The target was the AraC-type arabinose-binding/dimerisation domain-containing protein.

Target sequence: MQHYALDPNALLGGILAEDETQQIVQLALQKGNEIPPYCANAVILLIVFNGRAEIITQQEKYTAAQYDIIRLAANERHRISALEDNTLILAVKQFVAA

Starting nanobody (VHH), numbered sequentially along the chain: QVQLQESGGGLVQAGGSLRLSCAASGRTSGIKIMAWFRQTPGKEREFVAAIQLDLDIELYADSVKGRLTISRGNAKNTVSLQMNVLKPDDTAVYYCAAVEGLKSIEEAYWGQGTQVTVSS

Predicted complex (target, then binder):
Amino acid sequence: MQHYALDPNALLGGILAEDETQQIVQLALQKGNEIPPYCANAVILLIVFNGRAEIITQQEKYTAAQYDIIRLAANERHRISALEDNTLILAVKQFVAA
Amino acid sequence: QVQLQESGGGLVQAGGSLRLSCAASGRTSGIKIMAWFRQTPGKEREFVAAIQLDLDIELYADSVKGRLTISRGNAKNTVSLQMNVLKPDDTAVYYCAAVEGLKSIEEAYWGQGTQVTVSS
């Protein structure tokens, strides 16, 4: 068993865990911070623990708040814009087998 | 222990460009974020830009977006700040910061700062 704790005070965040099948990332953003357009060969879950963020894909835009879960398909290009200070997001990447 | 050395500051006319550089030395293996902050007298230190080195995620303050660019330097554990279309309001001491993975800015290593002065 491995366990991790989110740290809302971590700058930008970072990788909490990573192996051949998964990457788990904490994003800690302030209002106006943007994650530029990104995609991966992975299904991505974005879980908002605090604050609010706008998730923008090619097809739609969604404002995610605390406790929202956003599921992004493999290779779905997206960007993230924090709408509040102390926006804390957990990103879980499930890599698609080659 | 981590030491940071900034360089590239100076005097430049408005509309000009400067390139700042920061090199980290010492026990750098745990450093995952490098950032630039700036400070004018009588004000709090202001975030400018950061890069998360494992994820290649770059963040910018709204006030500098589109004019300033953070990037990795050619040397290991080096970052730079390309500053274009400089304005007098960009005059400040620019500080490099380095943060160990999942640590906060309060736990950052800081450089001595480099002065950037933008004249009319």

All structures and changes in binding described here were computed, and none was measured.

## Round 1: L59I and K103L

Swapping L59I in CDR2 and K103L in CDR3 gave a poorer predicted binder than the starting design. L59 had rested against target L12, L29, N33 and E34, while K103 had shared a backbone hydrogen bond with target L11. The variant could not be placed reliably, so its contacts were unknown, and the start remained the working design.

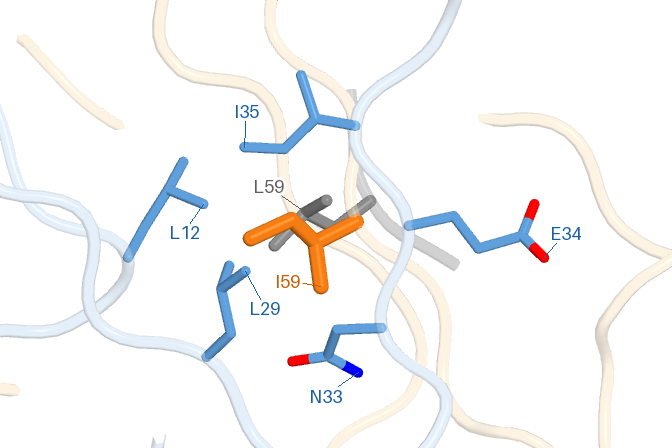
L59I near target L12, L29, N33 and E34, with the old side chain gray, the new one orange and target residues blue. Each close-up shows one of several predicted models, with close polar atoms joined by dashes; the text follows the consensus of the predictions, so the two can differ.

## Round 2: D54S and V99G

D54S in CDR2 with V99G in CDR3 came out behind in the prediction and was dropped. D54 had leaned on target I15, and V99 had grazed target L11. Both swaps removed side-chain bulk, but the resulting pose was too uncertain to show whether that mattered.

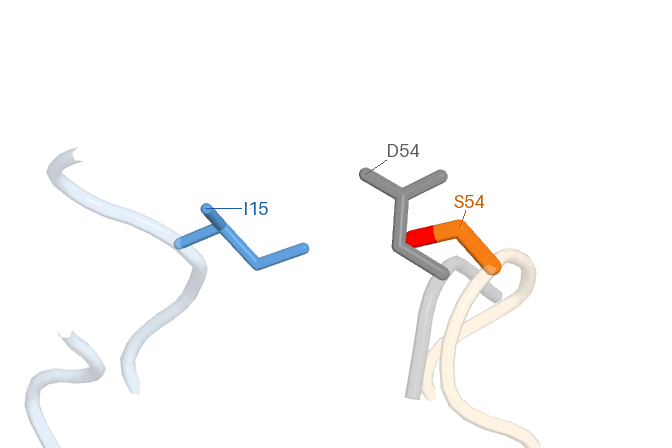
D54S beside target I15, with the variant overlaid on the earlier pose.

## Round 3: Q52N and E106K

Together, Q52N in CDR2 and E106K in CDR3 were predicted to be deleterious. Q52 had only just reached target L12, G13 and G14, and E106 had no consistent partner on the target. No dependable complex emerged, and the effects of the shorter amide and the charge reversal could not be separated. Neither was kept.

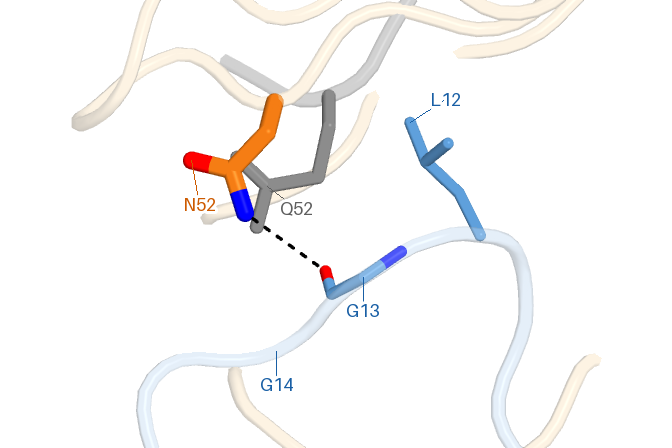
Q52N beside target L12, G13 and G14.

## Round 4: L55I

The single CDR2 swap L55I was expected to reduce affinity and was set aside. Leucine had lain against target I15 and V25, whereas the isoleucine variant had no trustworthy placement. The two residues are similarly hydrophobic, so branching next to the backbone may have suited this loop poorly.

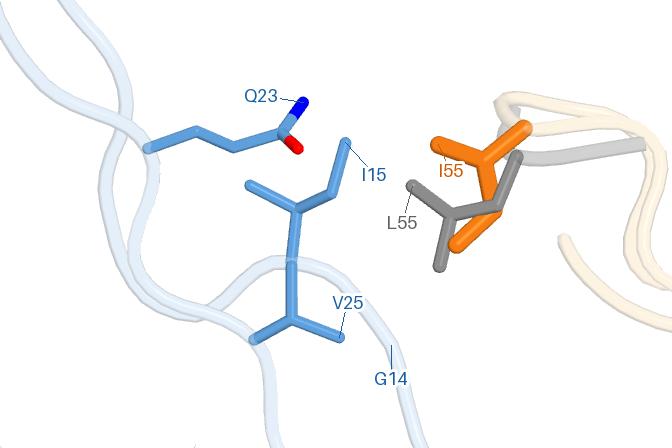
L55I overlaid on the earlier pose, near target I15, Q23 and V25.

## Round 5: I33V and D54L

With I33V in CDR1 and D54L in CDR2, the nanobody was far less likely to bind, by the model. I33 had contacted target L11 and L12, and D54 had met target I15. Leucine might seem a natural partner for that isoleucine, but the pair left the binding mode unresolved and was discarded.

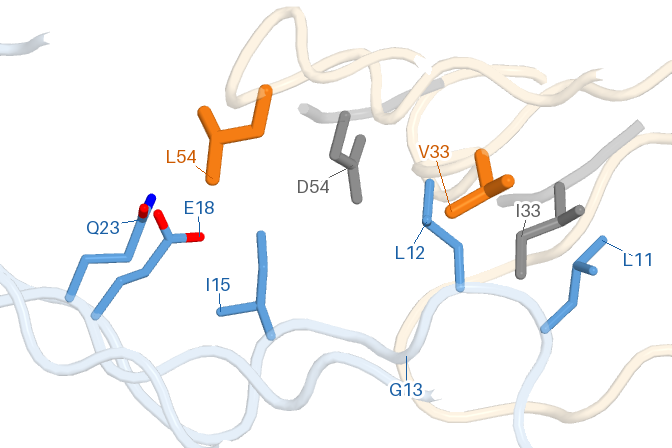
I33V and D54L with target L11, L12 and I15.

## Round 6: L55M and K103I

L55M in CDR2 plus K103I in CDR3 fell far behind in the prediction. The original residues had supplied contacts with target I15 and V25 and the backbone bond to target L11, respectively. A β-branched residue at 103 could have strained that bond, though no reliable structure supported the idea. The working design stood.

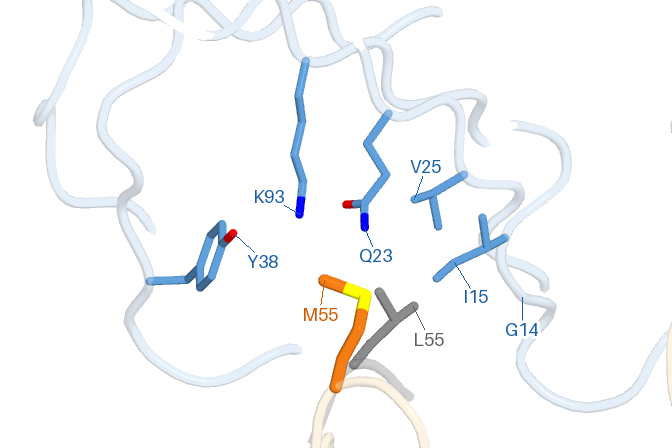
L55M superimposed on the earlier pose, near target I15, V25 and Y38.

## Round 7: L55W and K103R

Combining L55W and K103R made a much poorer predicted binder, which was not kept. Tryptophan put a large ring where leucine had fitted against target I15 and V25, while arginine preserved the charge of the residue bonded to target L11. Crowding was plausible, but the new contacts could not be established.

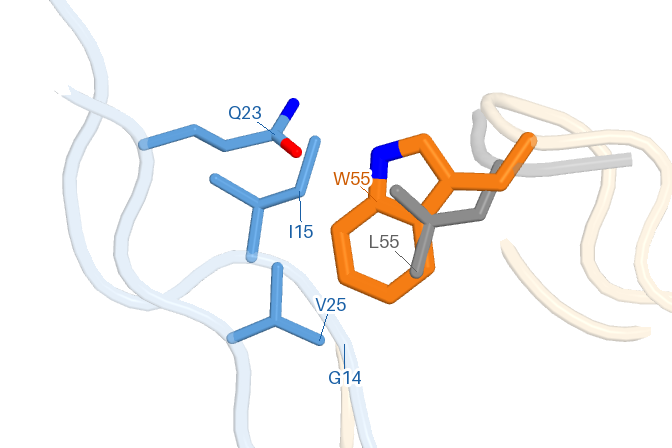
L55W laid onto the earlier pose, beside target G14, I15 and V25.

## Round 8: L55F and L59V

The CDR2 pair L55F and L59V was predicted to be roughly neutral. F55 retained target I15 and V25 and added G14. V59 held target L12 and N33 but gave up L29 and E34, and binder S104 lost target N9. Gains and losses may have cancelled, and the working design stayed as it was.

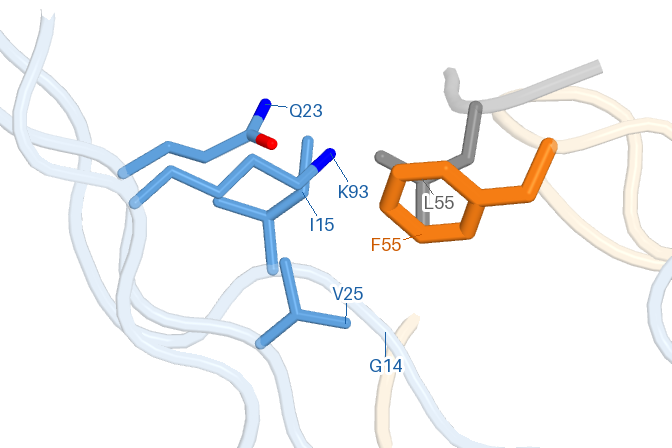
L55F among target G14, I15 and V25.

## Round 9: Q52I and L59A

Q52I and L59A, both in CDR2, came out ahead in the prediction. I52 settled against target L12, G13 and G14, which glutamine had only skimmed, while A59 kept just target L12. Binder I33 traded target L12 for G13, and binder L102 gained target A10.

Glycines leave their backbone accessible, so closer hydrophobic packing over this stretch was a plausible cause, although neither swap was tested alone. Both entered the working design.

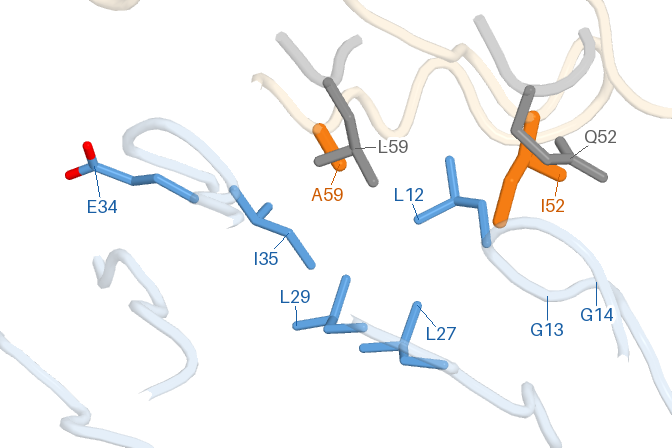
Q52I and L59A with target L12, G13, G14 and L29.

## Round 10: I51L and D54M

Adding I51L and D54M in CDR2 was expected to reduce affinity sharply, and both were dropped. I51 had brushed target L12, and D54 had sat against target I15. The variant found no convincing pose. As in earlier rounds, D54 had changed alongside another residue, so its own importance stayed uncertain.

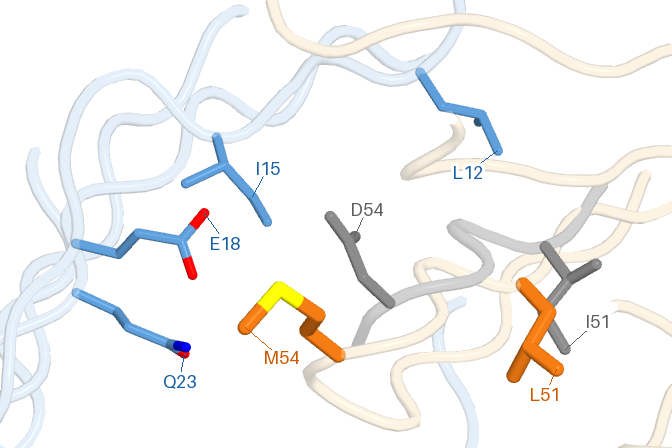
I51L and D54M near target L12, I15 and E18.

## Round 11: I57E

On its own, I57E in CDR2 was predicted to be strongly deleterious. I57 had nestled against target I35 and Y38. The glutamate variant could not be positioned with confidence, but the cost of burying a charge against these largely nonpolar side chains was a likely explanation. I57 stayed.

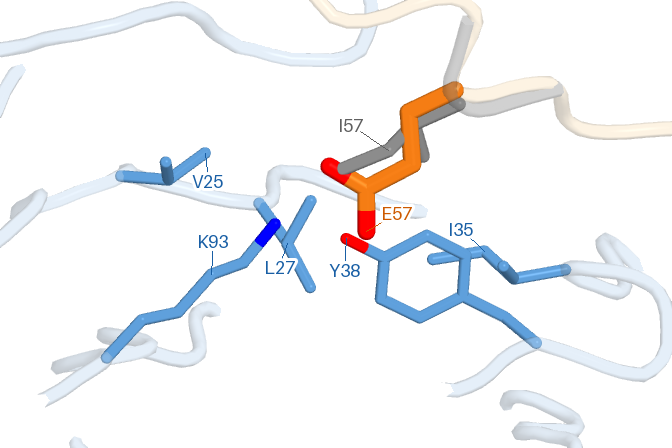
I57E near target L27, I35 and Y38.

## Round 12: L102K

L102K in CDR3 left the nanobody less likely to bind, by the model, and was not adopted. Leucine had covered target A10, G13, G14 and L16, of which lysine kept only L16. Binder I52 lost target G13 and G14, and K103 lost its backbone bond to target L11. New contacts from binder F37, F47 and I105 to that same leucine apparently did not compensate.

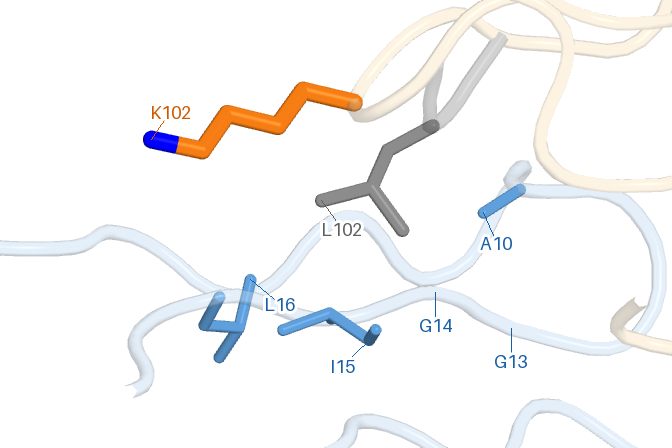
L102K beside target A10, G13, G14 and L16.

## Round 13: L55M and I105L

A far poorer predicted binder resulted from L55M in CDR2 with I105L in CDR3. L55 had contacted target I15 and V25, while I105 had lightly touched target L11. With the variant's placement uncertain, the contacts did not explain so large a loss from such conservative swaps. Neither was retained.

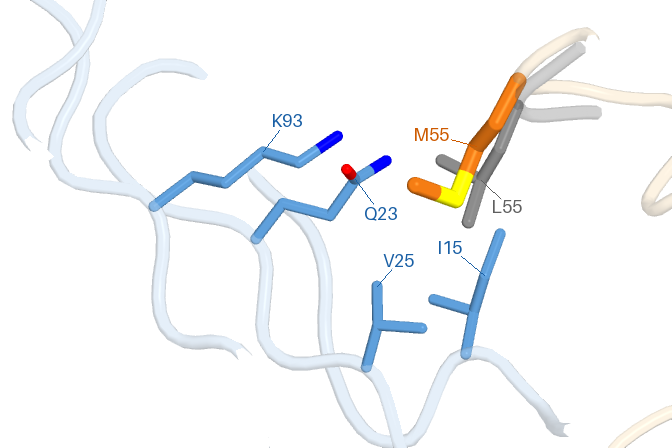
L55M near target I15, Q23 and V25.

## Round 14: A59L and L102T

A59L in CDR2 and L102T in CDR3 came out far behind in the prediction and were discarded. The first restored the starting leucine beside target L12. The second put a shorter, polar residue where leucine had spanned target A10, G13, G14 and L16. Lost reach may have contributed, but no credible pose was available to check.

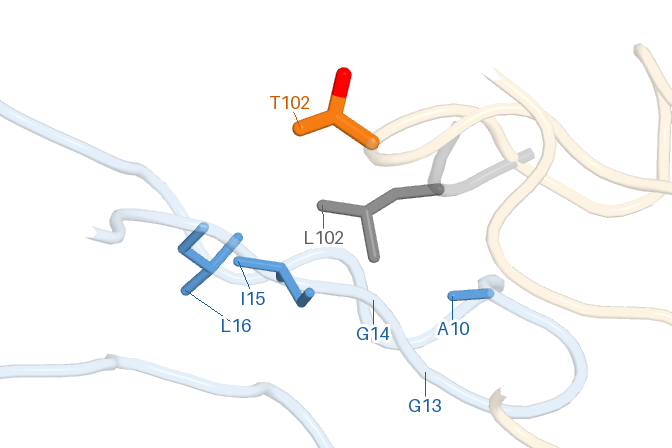
L102T with target A10, G13, G14 and L16.

## Round 15: L55S

The CDR2 swap L55S was expected to leave affinity about unchanged. Serine still touched target I15 but no longer reached V25, and binder I52 lost target G13. This suggested that position 55 did not need a large hydrophobic side chain. The working design kept its leucine.

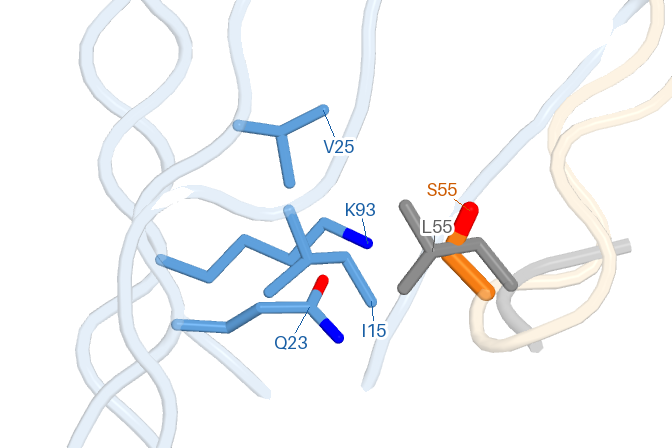
L55S beside target I15, Q23 and V25.

## Round 16: L55N and L102R

L55N in CDR2 with L102R in CDR3 was predicted to be beneficial. N55 kept target I15, released V25 and formed a hydrogen bond to Q23. R102 kept target G14 and L16, gave up A10 and G13, and hydrogen-bonded to the backbone of A5. Elsewhere, binder F47 gained target L11 and binder I52 lost target G13.

Both swaps exchanged some packing for a polar bond. Arginine's longer reach and guanidinium group might explain a bond that lysine had not made, but credit could not be divided between the swaps. Both were carried forward.

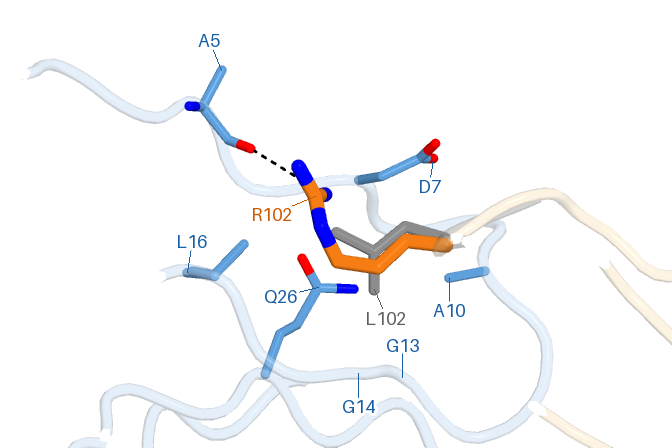
L102R among target A5, D7, G14, L16 and Q26.

## Round 17: I33Q

I33Q in CDR1 produced a much better predicted binder and joined the working design. Isoleucine had rested on target L11. Glutamine preserved that contact, added G13 and hydrogen-bonded to the target backbone at L12 and G13. Binder F37, I52 and R102 gained target L11, G13 and D7, respectively, while binder F47 lost target L11 and binder E58 lost target P36.

This gain belonged to a single swap. The amide probably satisfied backbone groups that a hydrocarbon side chain could only cover.

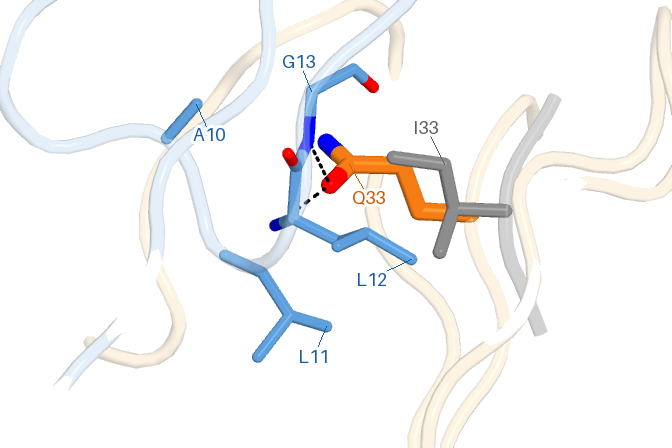
I33Q beside target L11, L12 and G13.

## Round 18: Q33R and N55L

By the model, Q33R in CDR1 with N55L in CDR2 made binding far less likely. The swaps removed the amides that had bonded to the target's L12 and G13 backbone and to its Q23. Arginine may also have been too large for the site, though the variant's pose was unresolved. Both were dropped.

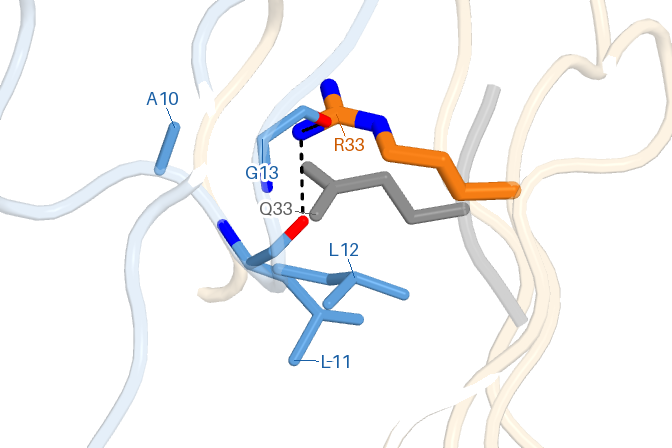
Q33R near target A10, L11, L12 and G13.

## Round 19: R102E and K103L

The CDR3 swaps R102E and K103L were expected to reduce affinity greatly, and neither was kept. In the working design, R102 had contacted target D7, G13, G14, L16 and Q26, with hydrogen bonds to Q26 and the A5 backbone. Glutamate retained only L16, perhaps partly through repulsion from target D7.

L103 merely brushed target A10 and L11, without lysine's backbone bond. Binder K65 also lost its packing against target E34, while binder E58 regained target P36.

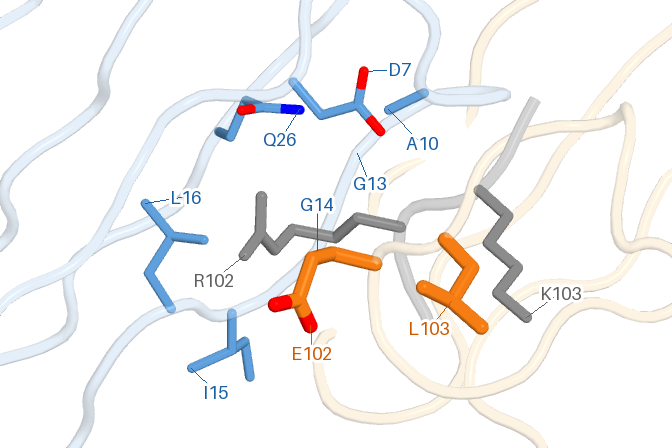
R102E and K103L with target D7, A10, L16 and Q26.

## The resulting design

The best design carried I33Q, Q52I, L55N, L59A and L102R. It came out far ahead of the start in the prediction, with a confidently modelled interface.

Final sequence: QVQLQESGGGLVQAGGSLRLSCAASGRTSGIKQMAWFRQTPGKEREFVAAIILDNDIEAYADSVKGRLTISRGNAKNTVSLQMNVLKPDDTAVYYCAAVEGRKSIEEAYWGQGTQVTVSS

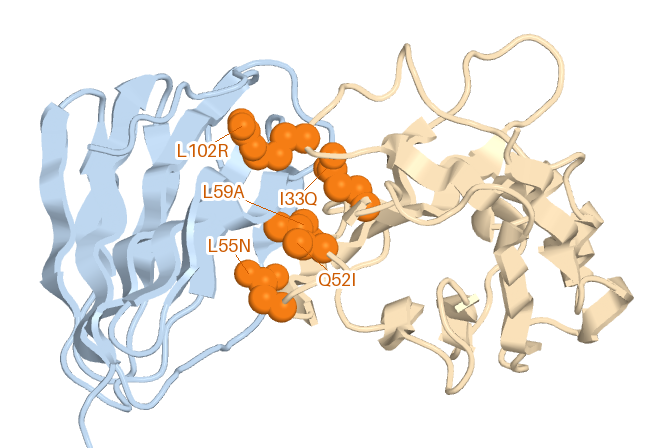
The whole final complex, with the target pale blue, the binder pale orange and side chains that differ from the start as orange spheres.

## What the predictions favored

The predictions favored a binder that met the target's L11 to G14 stretch with both packing and backbone hydrogen bonds. Glutamine at binder position 33 had the clearest support. Isoleucine at 52 and alanine at 59 were favored as a pair, while binder F37, V99 and I105 surrounded target L11 and K103 bonded to its backbone.

Around that core, arginine at 102 offered reach toward target A5, D7 and Q26, and was favored together with asparagine at 55, which bonded to target Q23. Position 55 also tolerated serine, whereas 57 appeared to need a hydrophobic residue against target L27 and I35. The binder framework added backbone bonds from Y60 to target E34 and from D62 to target G32, plus a salt bridge from K65 to target E34, although these positions were never varied.

Single swaps argued against glutamate at 57, lysine at 102 and isoleucine at 55. Every variant that replaced D54 or K103 also fell behind in the prediction, though always with a second swap, so keeping them was prudent rather than proven necessary. Overall, the predictions favored keeping the hydrophobic core and placing polar side chains where they could reach a hydrogen-bond partner.